Nanobody edits against a Marinoscillum J domain-containing protein

Target, a J domain-containing protein from Marinoscillum (possibly a single domain of it): MNLRAYLIGKKIDPDRLKSNESDLYKSFNIIFSQMHPDSFTAQKLFLINKLRRKYRLEKEPEENAVKQVKKVKPKIVPRLK

Starting nanobody, numbered sequentially rather than by an antibody scheme: QVQLQESGGGLVQAGGSLRLSCAASGGISRVLVMAWFRQAPGKAREFAAGILTVNGATDYEDSVKGRFTISRDNAKNTMYLQMNSLKPEDTAVYYCAALERGDDPDPQEASDYAYWGKGTQVTVSS

Modelled complex:
Amino acid sequence: MNLRAYLIGKKIDPDRLKSNESDLYKSFNIIFSQMHPDSFTAQKLFLINKLRRKYRLEKEPEENAVKQVKKVKPKIVPRLK
Amino acid sequence: QVQLQESGGGLVQAGGSLRLSCAASGGISRVLVMAWFRQAPGKAREFAAGILTVNGATDYEDSVKGRFTISRDNAKNTMYLQMNSLKPEDTAVYYCAALERGDDPDPQEASDYAYWGKGTQVTVSS
Repeated sequence: MNLRAYLIGKKIDPDRLKSNESDLYKSFNIIFSQMHPDSFTAQKLFLINKLRRKYRLEKEPEENAVKQVKKVKPKIVPRLK
Repeated sequence: QVQLQESGGGLVQAGGSLRLSCAASGGISRVLVMAWFRQAPGKAREFAAGILTVNGATDYEDSVKGRFTISRDNAKNTMYLQMNSLKPEDTAVYYCAALERGDDPDPQEASDYAYWGKGTQVTVSS
């Protein structure tokens, strides 16, 4: 397992982490290659949890029918049903 | 199973200091995190400070950073919380808690902690 796959499994966005924390990401690559993923987790649990909160892996927002309907009908005529 | 016993709570004036202790016994080999939670009147129990058993790394809730210091004496299986520059808003019941190794634990989530002490009251008067 590589670091990218590990981060995705922990619900951490690896691209945002790499872009915003480049030195940390480089350090993680080195350290992660030297130990079992469970040991990496146990040693860095507080930091991993903080990074998950800051760089939460999000699915692309589903197409929101409510927003699209509201944007299409700003006029006084009732919305189409 | 893990047993936890807090001590060191009490009444102190604002600006004062207290040191809490948490003695741990039993099956502590599976404990990943030891932590202090606190519960102010009318509020939920909230993470204050934690320490990793594997390497002693620490974490603090923002409102206590710089004032509180968590430490652990491995020989005595005892965790400490040094509380300096105490404020009235620090008034709470303080709980020692232990989180076991497990799948994706959240050390800031009280419901993830398997073992709890009975709590010790800290009251900070203005």

Nothing was tested at the bench; every structure and every effect on binding came from computation.

1. Val54Ile was worth a look, in that it left predicted binding about where it stood. At this CDR2 position, isoleucine rested against the target's Ala42 and Gln43, as valine had. The pose shifted: the binder's Asp104 gained a salt bridge to target Arg52, while its Leu32 lost target Ala42 and its Asp106 lost a hydrogen bond to target Asn49. These changes may have cancelled out. The starting design remained the incumbent.

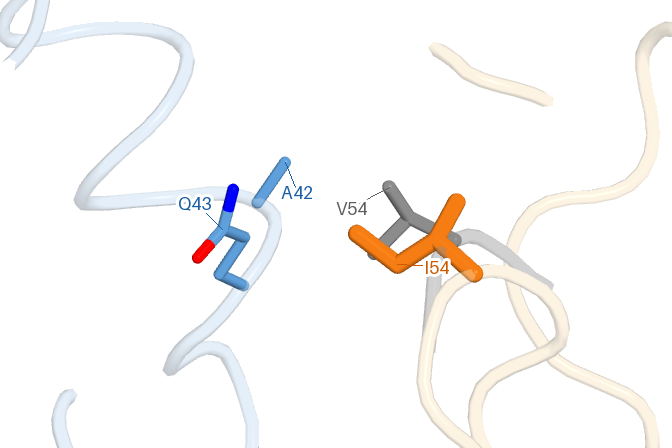
Val54Ile beside target Ala42 and Gln43, with the old side chain in gray, the new one in orange and the target's residues in blue. Dashes in these pictures mark polar contacts in a single prediction; the text counts only contacts that most of the models share.

2. On the matter of Pro107Met, predicted binding suffered badly. This CDR3 proline had nestled against the target's Leu45, Phe46 and Asn49, and with methionine the binder could not be placed reliably. Proline offers a compact nonpolar surface and also restrains the backbone, and a long, flexible side chain probably replaced neither property. Pro107 stayed.

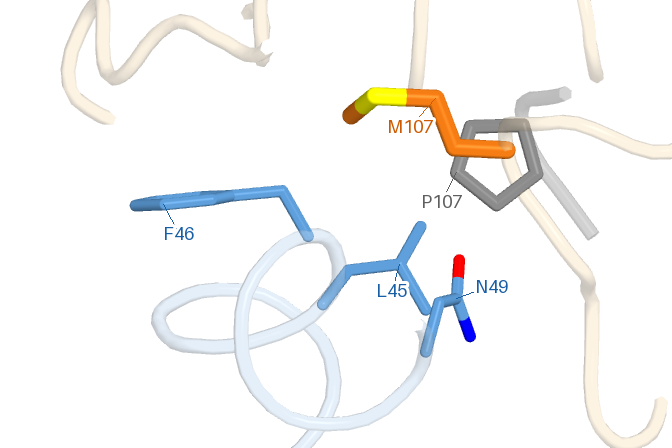
Pro107Met with target Leu45, Phe46 and Asn49.

3. The predicted effect of Leu52Val was much weaker binding. The binder's Leu52, in CDR2, had lain against the target's Leu45 and Phe46, whereas the valine variant had no dependable binding geometry. Valine is also hydrophobic, but it is shorter and branches closer to the backbone, so the site seemed to depend on shape as well as nonpolar character. The edit was dropped.

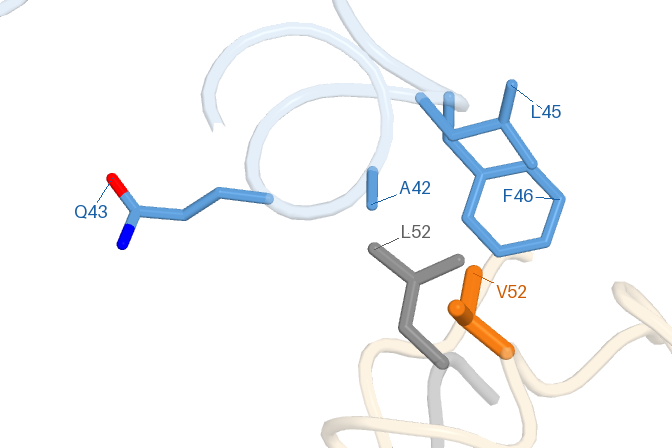
Leu52Val with target Ala42, Gln43, Leu45 and Phe46.

4. Asp104Val merited a look, because it improved predicted binding. The CDR3 aspartate had formed a salt bridge with the target's Lys10. Valine gave that up and settled against target Lys10, Lys11 and Arg52, while the binder's Asp103 gained a backbone hydrogen bond to Lys10. Lysine and arginine carry their charges on hydrocarbon stems, and covering those stems plausibly paid better than an ion pair competing with water. This variant became the incumbent.

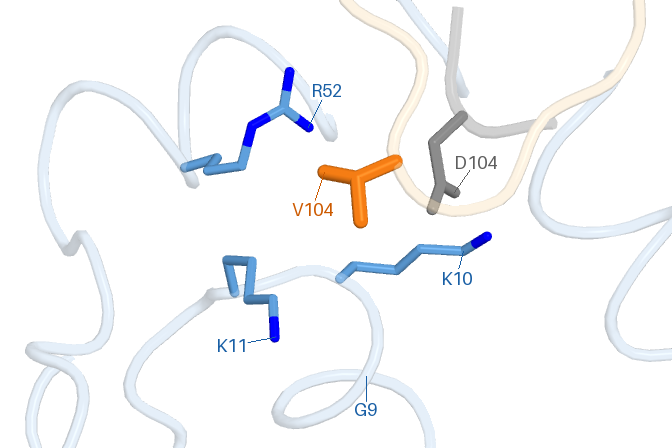
Asp104Val with target Gly9, Lys10, Lys11 and Arg52.

5. As for Gly50Pro, modelled binding fell sharply. The CDR2 glycine had only grazed the target's Phe46. Proline made fuller contact with that ring, and the binder's Ala57 reached it too, although its Val54 lost target Gln43. The contacts alone did not explain so large a drop. Proline restricts the backbone and lacks an amide hydrogen, so it may have distorted the base of the loop. The incumbent kept its glycine.

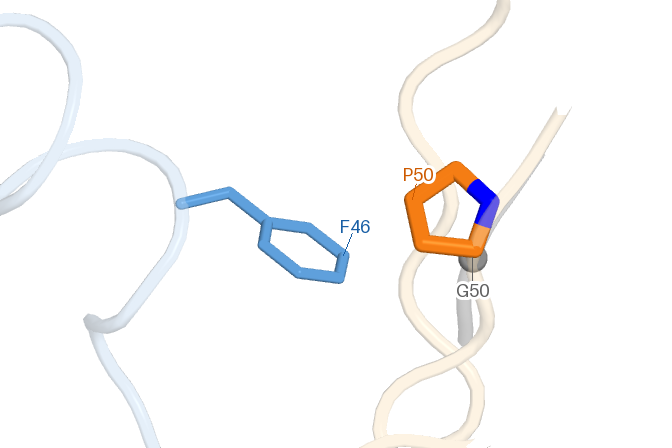
Gly50Pro beside target Phe46.

6. The expected effect of Leu52Trp was far weaker binding. The binder's leucine had fitted against target Leu45 and Phe46, but tryptophan gave no trustworthy arrangement of the complex. Its broad, rigid ring was probably too bulky for the space. Together with the valine result, this suggested a close fit that a change of size in either direction could upset. Leucine was retained.

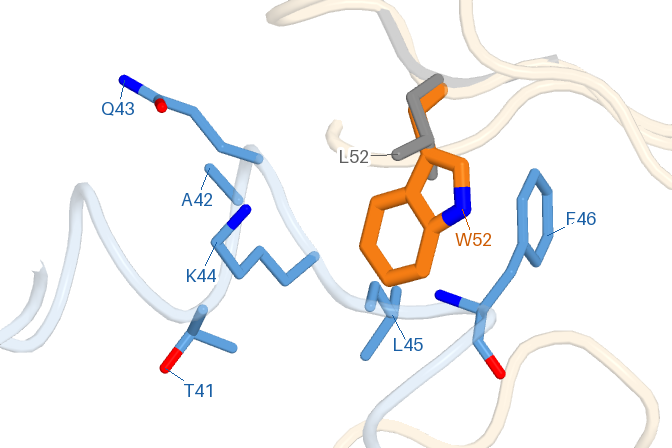
Leu52Trp, with the variant laid onto the earlier design's pose, near target residues Thr41 through Phe46.

7. Leu52Lys was informative, because it severely impaired predicted binding. Again, the CDR2 leucine's contacts with target Leu45 and Phe46 gave way to a complex that could not be modelled with confidence. Lysine lacks leucine's branched shape, and it would have brought a positive charge to a nonpolar patch on an already basic target. Either could have contributed. The incumbent was unchanged.

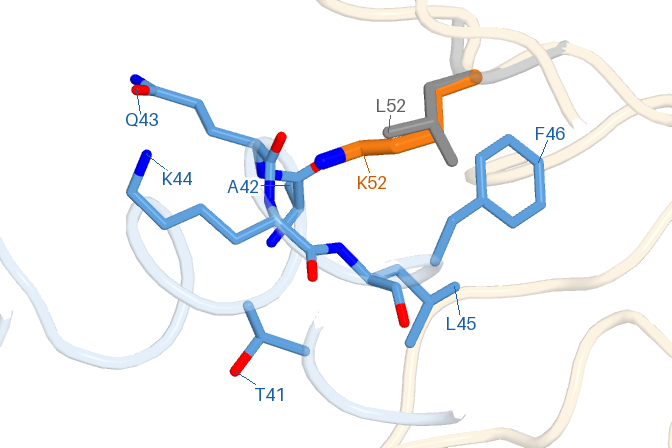
Leu52Lys, with the variant laid onto the earlier design's pose, near target residues Thr41 through Phe46.

8. On the matter of Gln108Leu, predicted binding improved. The CDR3 glutamine had made only glancing contact with the target's Asn49 and Arg53, whereas leucine lay against Arg53. As at binder position 104, a nonpolar side chain appeared to benefit from the stem of a basic residue. The variant, carrying Asp104Val + Gln108Leu, became the incumbent.

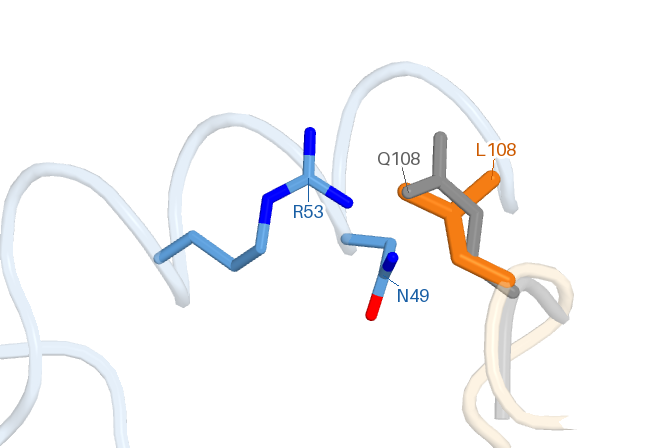
Gln108Leu with target Asn49 and Arg53.

9. The computed effect of Ile28Thr was binding neither stronger nor weaker to any clear degree. Neither isoleucine nor threonine held a lasting contact with the target from this CDR1 position, which probably explained why a smaller, more polar side chain mattered so little. The edit was not carried forward.

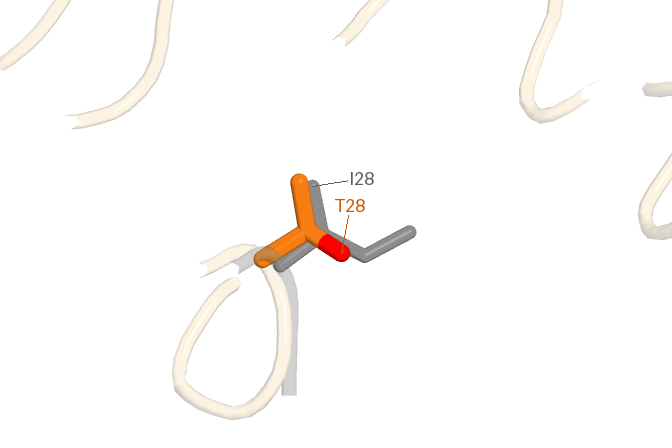
Ile28Thr, with no target residue near enough to be drawn.

10. Asn55His deserved a look, because it impaired predicted binding. The CDR2 asparagine had hydrogen-bonded to the backbone of the target's Gln43. Histidine also hydrogen-bonded to Gln43 and leaned against it, but the binder's neighbouring Val54 lost its contact with that residue. The ring may have displaced Val54 while offering a less suitable bond than the small amide had. Asn55 stayed.

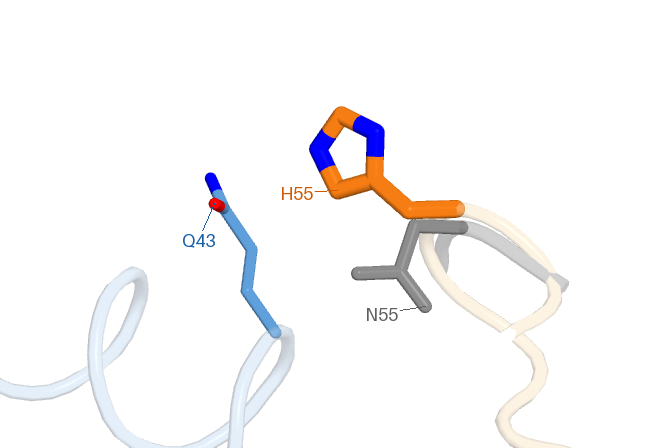
Asn55His beside target Gln43, with the old binder laid onto the new pose.

11. With Val104Asp, computed binding suffered. Returning this CDR3 position to aspartate restored the salt bridge with target Lys10, but gave up valine's snug contact with Lys10, Lys11 and Arg52. Backbone hydrogen bonds from the binder's Asp103 to target Lys10 and from its Pro105 to target Arg52 also disappeared. The reversal, made with Leu108 in place, supported the idea that valine helped seat this whole stretch of loop. The incumbent kept Val104.

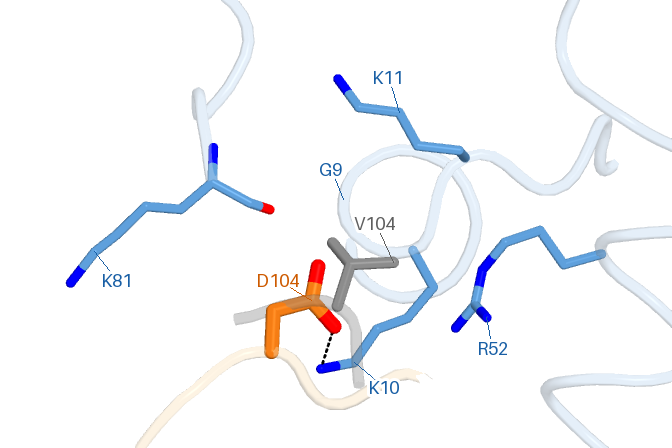
Val104Asp with target Gly9, Lys10, Lys11, Arg52 and Lys81.

12. The expected effect of Leu108Tyr was essentially unchanged binding. Leucine had met only target Arg53, while tyrosine spread across Phe46, Asn49, Lys50 and Arg53. The binder's Phe47 also reached target Phe46, but its Leu32 lost target Ala42. In CDR3, Pro105 switched its backbone hydrogen bond from target Arg52 to Asn49, and Asp106 went from hydrogen-bonding to Asn49 to merely resting against it. The wider footprint was apparently offset by these rearrangements, and Leu108 stayed.

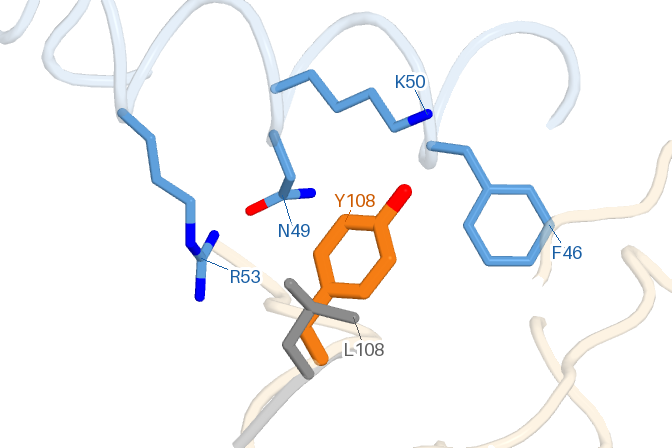
Leu108Tyr with target Phe46, Asn49, Lys50 and Arg53.

13. Asp106Gly was worth a look, because it greatly impaired predicted binding. In the incumbent, this CDR3 aspartate hydrogen-bonded to the target's Asn49; with glycine, no reliable placement emerged. The edit removed a polar partner and a negative charge near basic target residues, and probably loosened the backbone between the binder's Pro105 and Pro107. The variant could not separate these effects. Asp106 was retained.

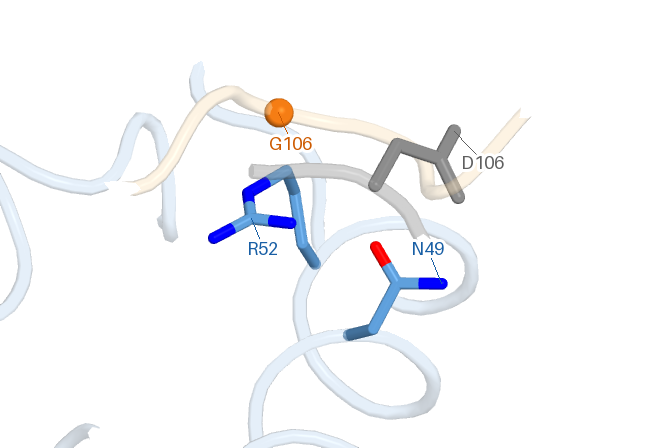
Asp106Gly, with the variant laid onto the earlier design's pose, near target Asn49 and Arg52.

14. On the matter of Leu108Asn, modelled binding suffered. Leucine's contact with target Arg53 dwindled to a faint brush against Asn49 and Arg53, much like that of the original glutamine. Both amides had now fared worse than leucine, while tyrosine had matched it, suggesting that this CDR3 position needed a sizeable nonpolar surface against the arginine. The incumbent stood.

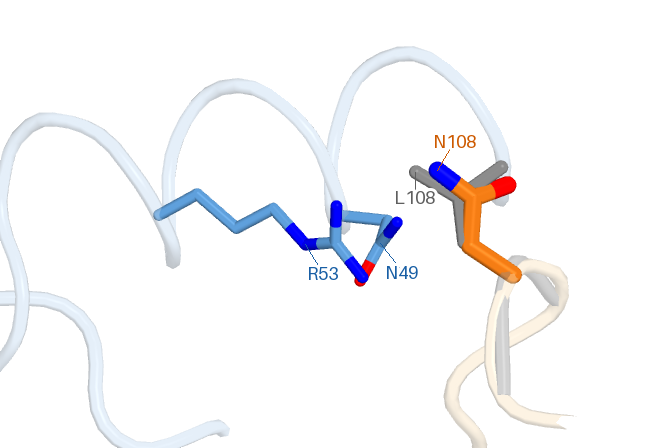
Leu108Asn with target Asn49 and Arg53.

15. The predicted effect of Pro107Phe was much weaker binding. Of proline's target partners, Leu45, Phe46 and Asn49, phenylalanine kept only Leu45. The disturbance spread along CDR3, as Asp103 lost its backbone hydrogen bond to target Lys10 and Val104 lost target Lys10 and Arg52. As with methionine, a larger hydrophobic side chain seemed unable to supply proline's compact fit or its control of the loop. Pro107 stayed.

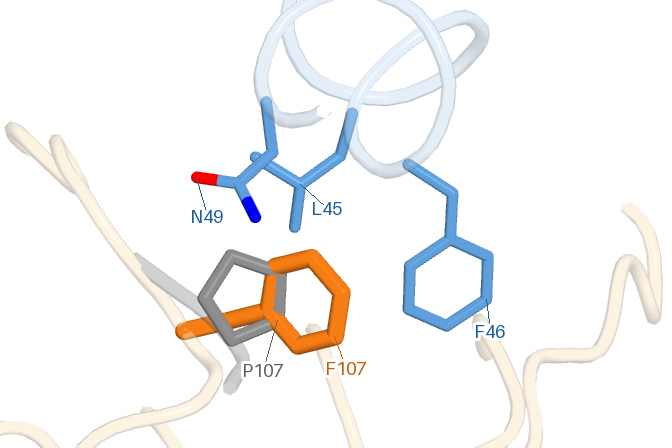
Pro107Phe with target Leu45, Phe46 and Asn49.

16. Asp103Tyr was instructive, because it impaired predicted binding. The CDR3 aspartate had made a backbone hydrogen bond to target Lys10. Tyrosine only skimmed Gly9 and Lys10, and the binder's Val104 also came away from Lys10. A side chain can affect a backbone bond by changing how the loop sits, and the added bulk or lost negative charge may have done so here. The edit was discarded.

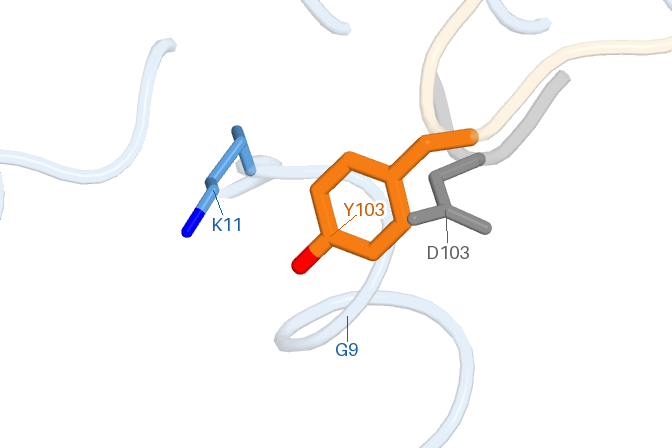
Asp103Tyr with target Gly9 and Lys11.

17. As for Gly102Arg, predicted binding improved. The CDR3 glycine had been in marginal contact with target Lys10, and arginine made no persistent contact with the target at all, so the contacts did not explain the gain. Replacing a flexible glycine might have steadied the loop, but that remained conjecture. The variant became the incumbent, carrying Gly102Arg + Asp104Val + Gln108Leu.

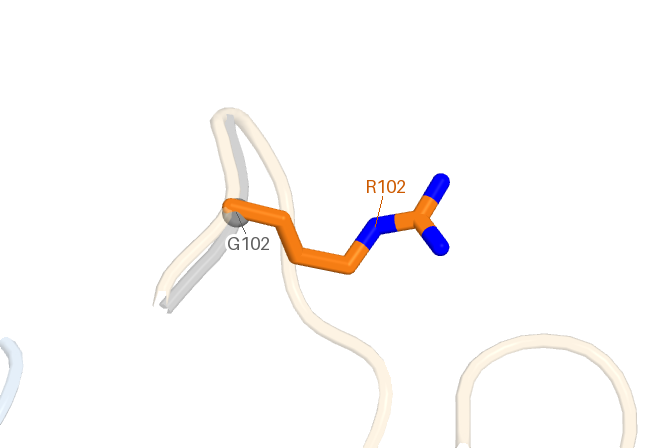
Gly102Arg, with no target residue close enough to be shown.

18. The expected effect of Pro105Arg was far weaker binding. Arginine preserved the CDR3 proline's backbone hydrogen bond to target Arg52 but lost its contact with Leu45. The binder's Leu52, Asp103 and Val104 lost their holds on target Gln43, Lys10 and Lys11, respectively, and its framework Lys65 came close to the like-charged target Lys50. Losing the rigid ring and adding positive charge in basic surroundings probably unsettled the interface. Pro105 stayed.

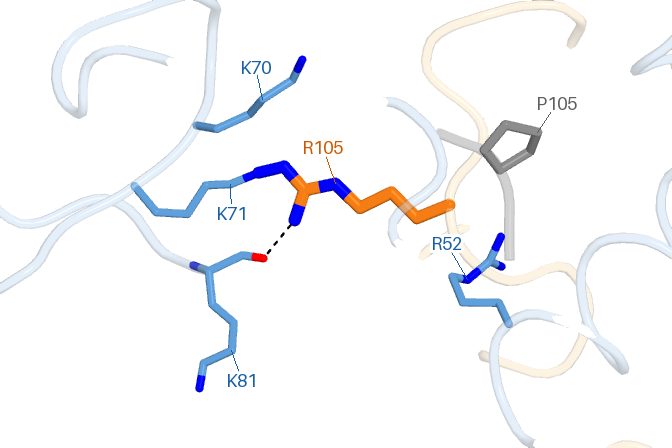
Pro105Arg, with the old binder laid onto the new pose, alongside target Arg52, Lys70, Lys71 and Lys81.

19. Leu52Trp, now made on the updated incumbent, bore another look, as it again severely impaired predicted binding. The binder's leucine had been touching target Gln43 as well as Leu45 and Phe46, and tryptophan once more left the complex without a credible geometry. The intervening CDR3 edits had apparently done nothing to accommodate the large ring in CDR2. The incumbent was kept.

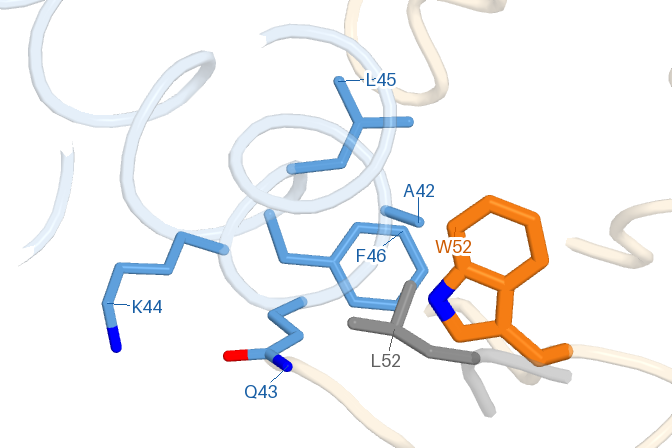
Leu52Trp with target Ala42, Gln43, Lys44, Leu45 and Phe46.

The best design overall carried Gly102Arg + Asp104Val + Gln108Leu. It was predicted to bind far better than the starting nanobody, with a confidently modelled interface. That interface included a salt bridge from the binder's Arg101 to target Asp38, which was absent at the start and could not be assigned to any one edit.

Final sequence: QVQLQESGGGLVQAGGSLRLSCAASGGISRVLVMAWFRQAPGKAREFAAGILTVNGATDYEDSVKGRFTISRDNAKNTMYLQMNSLKPEDTAVYYCAALERRDVPDPLEASDYAYWGKGTQVTVSS

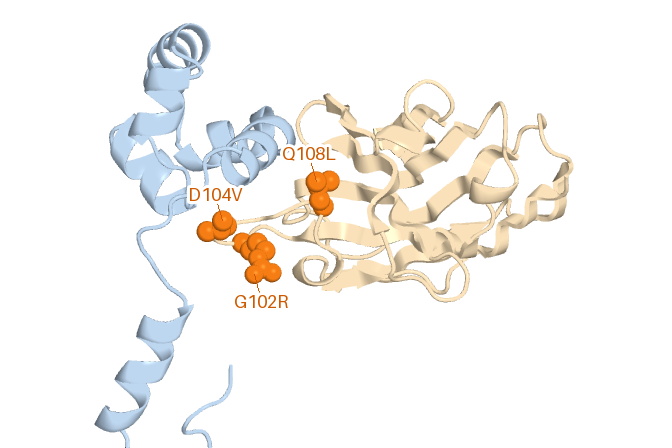
The whole final complex, with the target in pale blue, the binder in pale orange and the side chains that differ from the start as orange spheres.

Taken together, the predictions favored a closely fitted nonpolar centre over the target's helical Leu45 and Phe46. The binder supplied it with leucine at 52 and prolines at 105 and 107, where every replacement tried was heavily penalized. Its Leu32, Val33 and Val54 extended the contact over target Ala42 to Phe46. Of these, only position 54 was varied, and it tolerated isoleucine.

Around that centre, the predictions favored hydrophobic side chains against the target's basic residues: valine at binder position 104 for Lys10, Lys11 and Arg52, and leucine or tyrosine at 108 for Arg53. Polar residues were preferred at particular spots, namely the binder's Asn55 for the backbone of target Gln43, Asp103 for its backbone bond to target Lys10, and Asp106 for target Asn49 and Arg53. The binder's Asp59 also paired with target Lys50, though it was never edited. Arginine at binder position 102 was favored for reasons that remained unclear.

The predictions argued against resizing or charging the binder's Leu52, replacing its Pro105 or Pro107, and putting proline at 50. They also disfavored rings at 55 or 103, glycine at 106, amides at 108, and aspartate at 104 despite its salt bridge. On this target, added contacts appeared to help only when the surrounding CDR2 and CDR3 contacts survived.